Q: The target is an anti-anti-sigma factor from Umezawaea: MTGPSLPLAPVGHALTIRVVRGRRSAIVRVDGEFGIDSAQRLGRELWDLCERFPFVVVDCEGLTFLGSAGLTVLLKVGIDARERRHELRFVITKPAVLAVLRVSKADTVLSVFSSMNDALAD

The starting binder is a nanobody, numbered sequentially along its chain: QVQLQESGGGLVQPGGSLRLSCAASGLTSDAYTIGWFRQAPGKEREFVAMIGLKDGITDYADSVKGRFTISRDNGKNTVYLQMDSLKPEDTAVYYCAANRGITATGLNPDFVDSWGQGTQVTVSS

The two are predicted to dock like this:
């Protein structure tokens, strides 16, 4: 029997965050949509990781949407990392997300790479 | 460390042309954006042009669009700025700049990783 389930199909993907921690680095994998509800969560996680690890890479290859609240959080964390000389790098490949960065000029502030291999070079 | 060496500056008459070169050494990959800034006396350093070494994406300041062309060599370690139809207001010290990563909307001087020492361009009759 297929009892009634909520007819809520997901509108896009909710943001998921997975962290893999090494000795001197952390890799944060994000998938889905980065909107207002998830902005605070990712912002806090990235701030904490940058305090504990000299090298943090955020794999955004699965990021399908970047809203204005999410962009604001990424900018704040990115600027803070630069000022404190922490390495915070972003891998972003989807054209729609890159377009948001370009219109806002955030691509001149954040360290953005087109692949994990490029972001991990060094 | 990435090191940048500019060349090609000089004195030229209005309407003339110059070609600047920026030789980069110490690159660990082609995941860099290289570009040019300029600074006239008493003014802030301003963005001129940039090119992504890997993807070839370029951007220009509005004041130089249509007159300046940025390019890269096949080896992706030298970047050129062809400056045509030069005007007196183009007079400045031109600095090469390199930043790790990609951008399509210029470079931010506060986040440039490496600077050259600069080359003087003077446009005067």
């Amino acid at each position: 029997m297929t009892g009634p389930s909520l007819p809520l199909a997901p509108v896009g993907h909710a943001l998921t965050i997975r962290v893999v921690r090494g000795r001197r680095s952390a890799i944060v994998r994000v998938d889905g949509e980065f909107g207002i509800d998830s902005a605070q969560r990712l912002g806090r996680e990235l701030w904490d990781l940058c305090e504990r690890f000299p090298f943090v890479v955020v794999d955004c290859e699965g990021l399908t949407f970047l809203g204005s609240a999410g962009l604001t959080v990424l900018l704040k964390v990115g600027i803070d990392a630069r000022e404190r000389r922490h390495e915070l790098r972003f891998v972003i490949t989807k054209p729609a997300v890159l377009a948001v960065l370009r219109v806002s000029k955030a691509d001149t502030v954040l360290s953005v790479f087109s692949s994990m291999n490029d972001a991990l070079a060094d | 460390q990435v090191q940048l060496q500019e060349s090609g500056g000089g004195l030229v008459q209005p309407g003339g042309s110059l070609r600047l070169s920026c030789a980069a050494s110490g690159l660990t990959s082609d995941a860099y954006t290289i570009g040019w800034f300029r600074q006239a006396p008493g003014k802030e350093r301003e963005f001129v042009a940039m090119i992504g070494l890997k993807d070839g994406i370029t951007d220009y300041a509005d004041s130089v669009k249509g007159r300046f062309t940025i390019s890269r060599d096949n080896g992706k370690n030298t970047v050129y700025l062809q400056m045509d139809s030069l005007k007196p207001e183009d007079t400045a010290v031109y600095y090469c700049a390199a930043n790790r990563g990609i951008t399509a909307t210029g470079l931010n001087p506060d986040f440039v990783d490496s600077w050259g020492q600069g080359t003087q361009v003077t446009v005067s009759s």

A: Every structure and binding outcome here is predicted rather than measured.

Q: The first trial is S29->T + A104->Y + T105->S. Binder S29 in CDR1 has no steady contact, while A104 and T105 in CDR3 lie against target R102 and hydrogen-bond to target D107. What happens?

A: The variant is a better predicted binder and becomes the parent sequence. T29 reaches target A121, Y104 keeps alanine's contacts, and S105 bonds to target D107 through both backbone and side chain. Binder K54 also settles against target D118. The added packing and bonding may help, though no mutation can be credited alone.

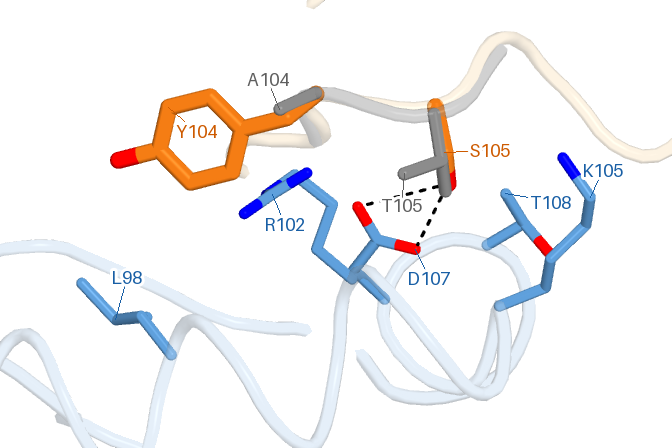
T105->S and A104->Y are shown near target R102 and D107, with old side chains gray, new ones orange and target residues blue. Only one of the repeated predictions is pictured each time, with dashes for its possible hydrogen bonds; the text follows the consensus of the predictions, so the two can differ.

Q: What about T29->Y + K54->T + F111->L? T29 touches target A121, K54 in CDR2 forms a salt bridge with target D118, and F111 in CDR3 rests on target I79, R82 and V109.

A: It is far inferior by the score, with no reliable placement on the target. Losing the charge pair and shrinking a hydrophobic contact are both plausible causes.

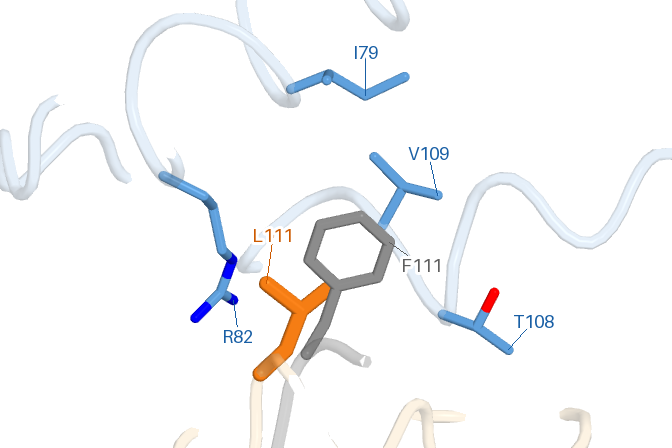
F111->L is shown beside target I79, R82 and V109.

Q: How does Y32->F + N99->D + S105->I fare? Y32 has no steady partner, N99 grazes target R82, and S105 hydrogen-bonds to target D107.

A: This is a much poorer predicted binder, and its pose is uncertain. Isoleucine lacks the hydroxyl that serine offers target D107, which may be part of the cost.

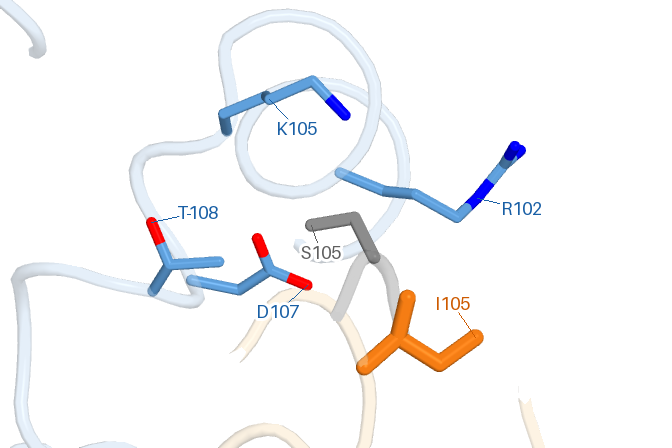
S105->I is overlaid on the parent's pose near target R102, K105 and D107.

Q: Next is I102->G + T103->Q + Y104->I. I102 lies against target V112 and pairs with its backbone, T103 bonds to target D107, and Y104 contacts target R102 and D107. What is the result?

A: By the score it is far inferior, and no convincing complex emerges. Glycine may loosen the backbone pairing, but its neighbors change too, so the cause is unresolved.

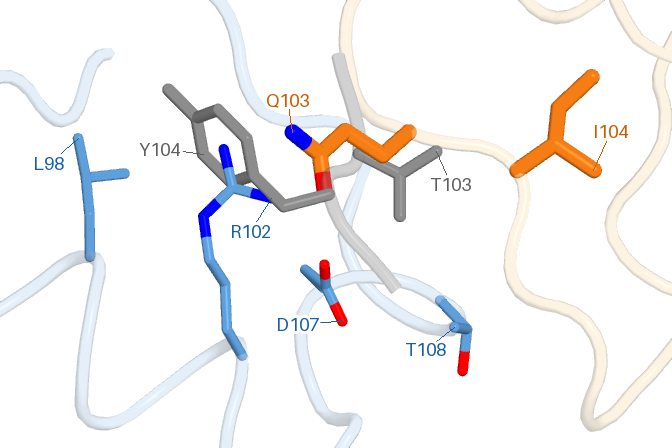
T103->Q and Y104->I appear with target R102, D107 and T108.

Q: And T29->I + I102->V + Y104->F? The old side chains touch target A121, V112 and R102, respectively.

A: The variant is a far poorer predicted binder, without a dependable pose. These are modest chemical changes, and the parent's contacts do not explain so large a drop.

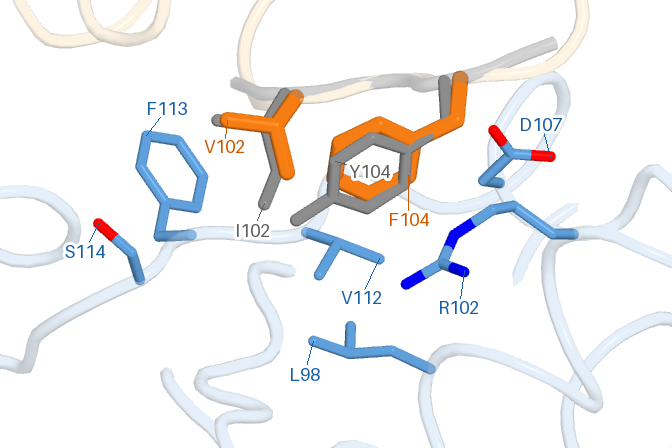
Y104->F and I102->V appear with target R102, D107 and V112.

Q: What comes of T28->A + R100->F + I102->F + Y104->F? T28 touches target D122, and R100 lies against target F113 and the similarly charged R89. I102 and Y104 meet target V112 and R102.

A: It is greatly inferior by the score and cannot be placed with confidence. Rings at binder positions 100 and 102 might crowd the target's strand, though the mutations cannot be separated.

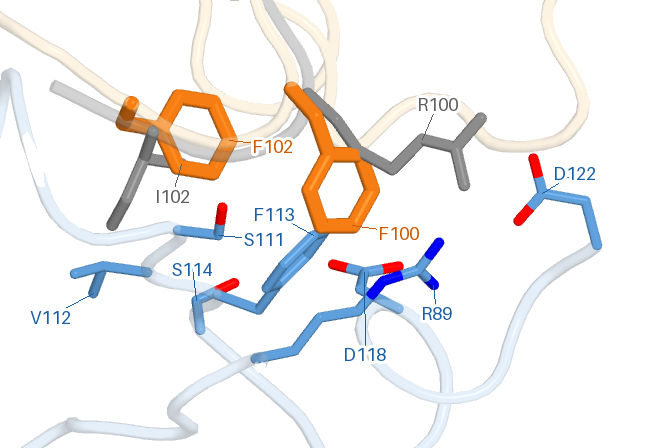
R100->F and I102->F are overlaid on the parent's pose near target R89, V112 and F113.

Q: What does R100->Y do alone, replacing that arginine beside target R89 and F113?

A: It gives a much poorer predicted binder with no settled pose. Removing an apparent charge repulsion is therefore not enough. Arginine's flexible stem may fit against target F113 in a way that a rigid ring cannot.

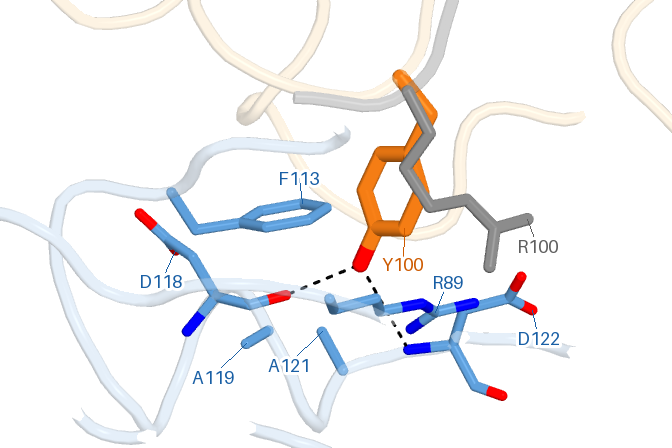
R100->Y is shown among target R89, F113 and D122.

Q: How about K54->H? The lysine touches target D118 and forms a salt bridge with it.

A: That is far inferior by the score. H54 makes no lasting contact with the target. Histidine is shorter and mostly neutral, so the lost salt bridge is the likely reason.

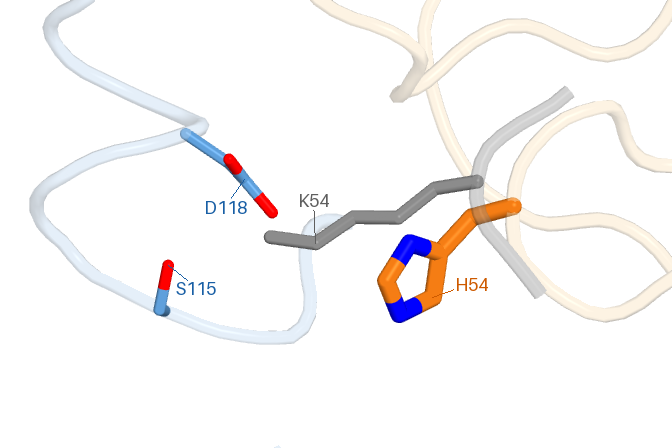
K54->H is shown near target S115 and D118.

Q: Consider N99->W + R100->K + Y104->R. N99 brushes target R82, R100 meets target R89 and F113, and Y104 contacts target R102 and D107. How does it compare?

A: It is a far poorer predicted binder, and its position on the target is unclear. Tryptophan may be too bulky, or the new R104 may repel target R102.

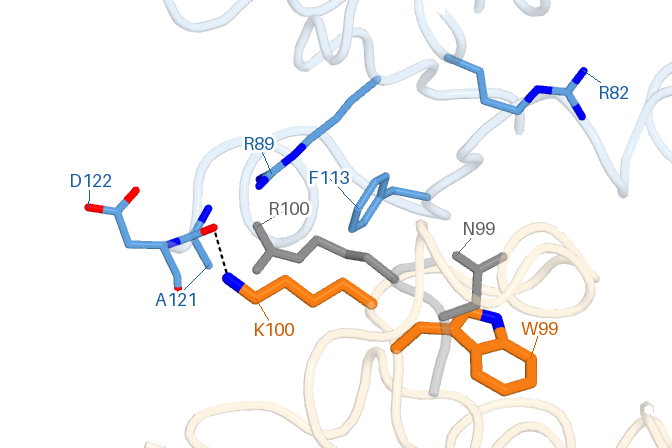
R100->K and N99->W appear with target R82, R89 and F113.

Q: What about N99->R alone, at the asparagine that only skims target R82?

A: It is superior by the score and becomes the parent sequence. R99 lies against target T108 and hydrogen-bonds to the backbone of target D107, T108, V109 and L110. Arginine's length and hydrogen-bond donors probably let it reach carbonyls that asparagine cannot.

Other contacts shift too. Binder R100 bonds to the backbone of target D122, which binder T28 stops touching. The backbones of binder D110 and V112 take over from that of F111 in bonding to target R82.

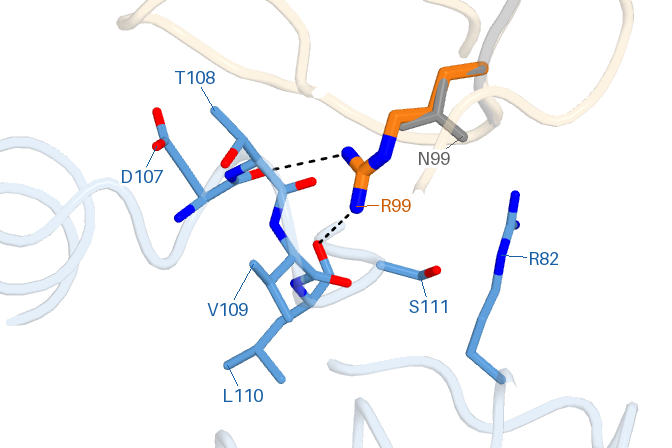
N99->R is shown with target R82, D107, T108, V109 and L110.

Q: Next is D30->S + G52->Q + K54->R + I102->V. D30 sits near the similarly charged target D118, with which K54 pairs. G52 has no steady contact, and I102 lies along target V112. What happens?

A: This better predicted binder is carried forward as the parent sequence. R54 keeps the salt bridge, while V102 keeps the backbone pairing and touches both target V112 and F113. S30 and Q52 have no steady partners. Binder Y104 gains contact with target L98, although R99 and T103 lose their bonds to target D107, and binder D110 loses its bond to target R82.

Less repulsion near target D118 and a closer fit on the strand could each contribute. Valine at 102 is evidently tolerated here, despite belonging to an earlier losing combination.

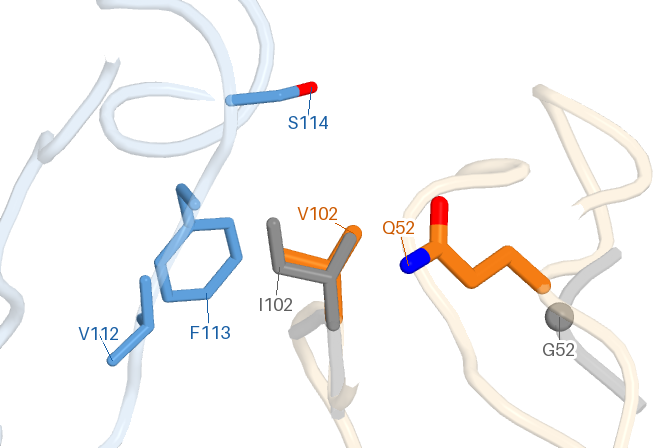
I102->V and G52->Q are shown with target V112, F113 and S114.

Q: How does Y104->A + L107->I + N108->S + D113->S do? Y104 rests on target L98 and R102, L107 grazes target T108, N108 lies against that threonine, and D113 forms a salt bridge with target R82.

A: By the score it is much inferior, with no trustworthy pose. Removing the aromatic ring and the charge pair together may leave CDR3 with too little support.

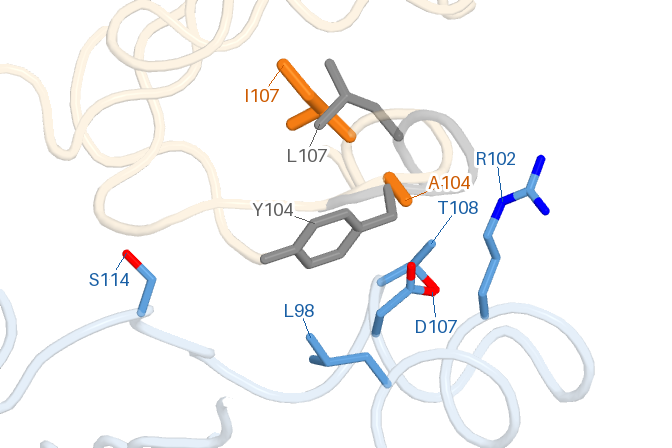
Y104->A and L107->I appear with target L98, R102 and T108.

Q: And G101->Q + N108->I + F111->M? G101 lightly touches target V112 and F113, N108 meets target T108, and F111 covers target I79, R82 and V109.

A: The result is a far poorer predicted binder that finds no clear docking position. The loop may need glycine's small size or phenylalanine's broad face, but this trial isolates neither.

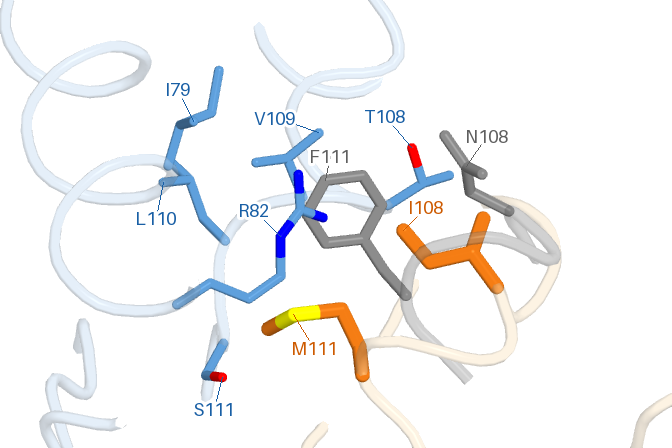
F111->M and N108->I appear with target I79, R82, T108 and V109.

Q: What of R54->T + R99->L + G101->S + T103->I? R54 pairs with target D118, and R99 bonds to the target backbone from T108 to L110. G101 skims target V112 and F113, and T103 touches target T108.

A: It is far inferior by the score, and the complex is uncertain. Threonine cannot keep the salt bridge and leucine's side chain cannot donate hydrogen bonds, so losing the arginines probably matters.

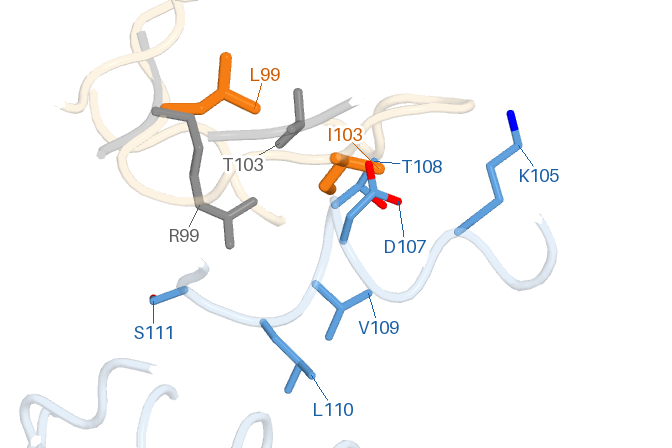
R99->L and T103->I are overlaid on the parent's pose near target T108, V109 and L110.

Q: Take T28->S + R54->M + R100->P + F111->L. T28 bonds to the backbone of target D122, R54 pairs with target D118, R100 lies on target F113, and F111 meets target I79, R82 and V109. What is predicted?

A: It is a much poorer predicted binder, lacking a reliable pose. Methionine removes the positive charge, proline may distort CDR3, and leucine offers less surface. Any of these could contribute.

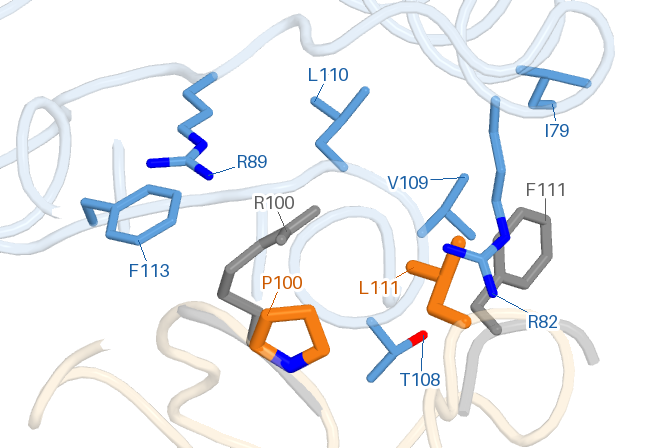
F111->L and R100->P are overlaid on the parent's pose near target I79, R82, V109 and F113.

Q: What does F111->K do alone, where the ring contacts target I79, R82 and V109?

A: The variant is far inferior by the score. K111 still touches target R82 and V109, but loses target I79 and brings a positive charge close to that arginine. Binder V112 also loses its backbone bond to target R82. Reduced hydrophobic packing and added repulsion seem to outweigh new contacts from binder R99 and Y104 to target D107.

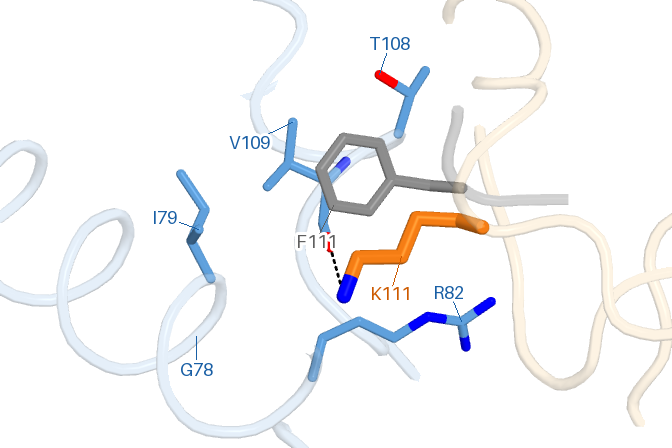
F111->K is shown beside target I79, R82 and V109.

Q: How about T28->K + T29->H + R100->W + T103->F? T28 bonds to the backbone of target D122, T29 grazes target A121 and D122, R100 rests on target F113 near R89, and T103 touches target T108.

A: This is a far poorer predicted binder, with no well-defined placement. Every replacement is larger, so crowding is plausible, and the result agrees with the earlier losses involving rings at binder position 100.

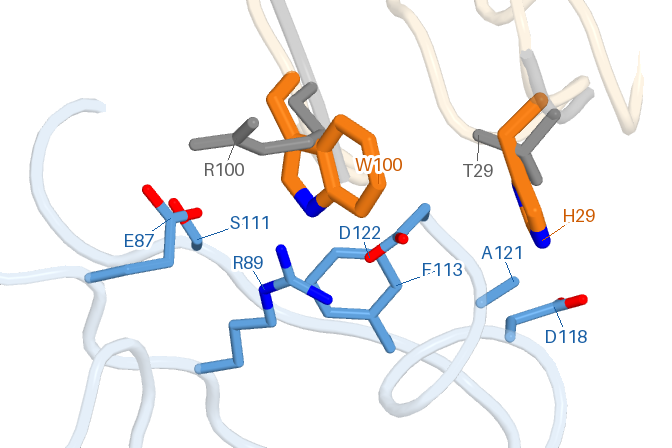
R100->W and T29->H appear with target R89, F113, A121 and D122.

Q: Which design is best overall?

A: It is the parent sequence carrying S29->T + D30->S + G52->Q + K54->R + N99->R + I102->V + A104->Y + T105->S. It is a far better predicted binder than the starting design, and its interface is modelled with confidence.

Its sequence is: QVQLQESGGGLVQPGGSLRLSCAASGLTTSAYTIGWFRQAPGKEREFVAMIQLRDGITDYADSVKGRFTISRDNGKNTVYLQMDSLKPEDTAVYYCAARRGVTYSGLNPDFVDSWGQGTQVTVSS

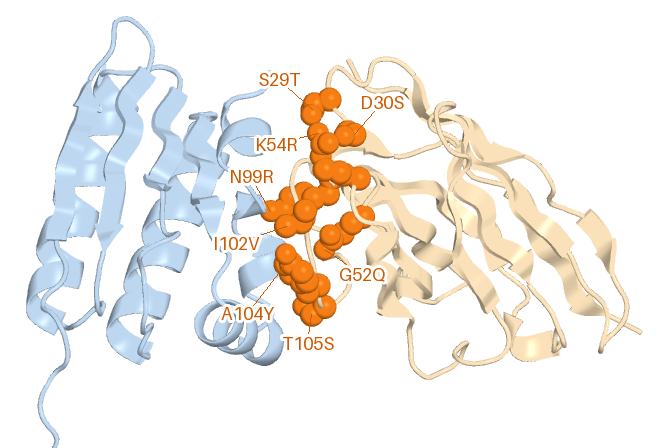
The whole final complex is shown with the target pale blue, the binder pale orange and side chains that differ from the start as orange spheres.

Q: What does this target want from a binder?

A: The clearest evidence comes from single mutations. The predictions favor a long, positive side chain at binder position 54 for target D118, and arginine at 99 for the target backbone from T108 to L110. They also favor keeping arginine at 100 against target F113, and phenylalanine at 111 over target I79, R82 and V109.

With less certainty, since these positions change only in groups, they favor valine or isoleucine at 102 along target V112, tyrosine at 104 against target L98 and R102, serine at 105 for target D107, and aspartate at 113 for target R82. A neutral residue at 30 may ease repulsion from target D118.

The predictions argue against a short or neutral residue at binder position 54, an aromatic ring at 100, a positive charge at 111, and stripping away several of these contacts at once.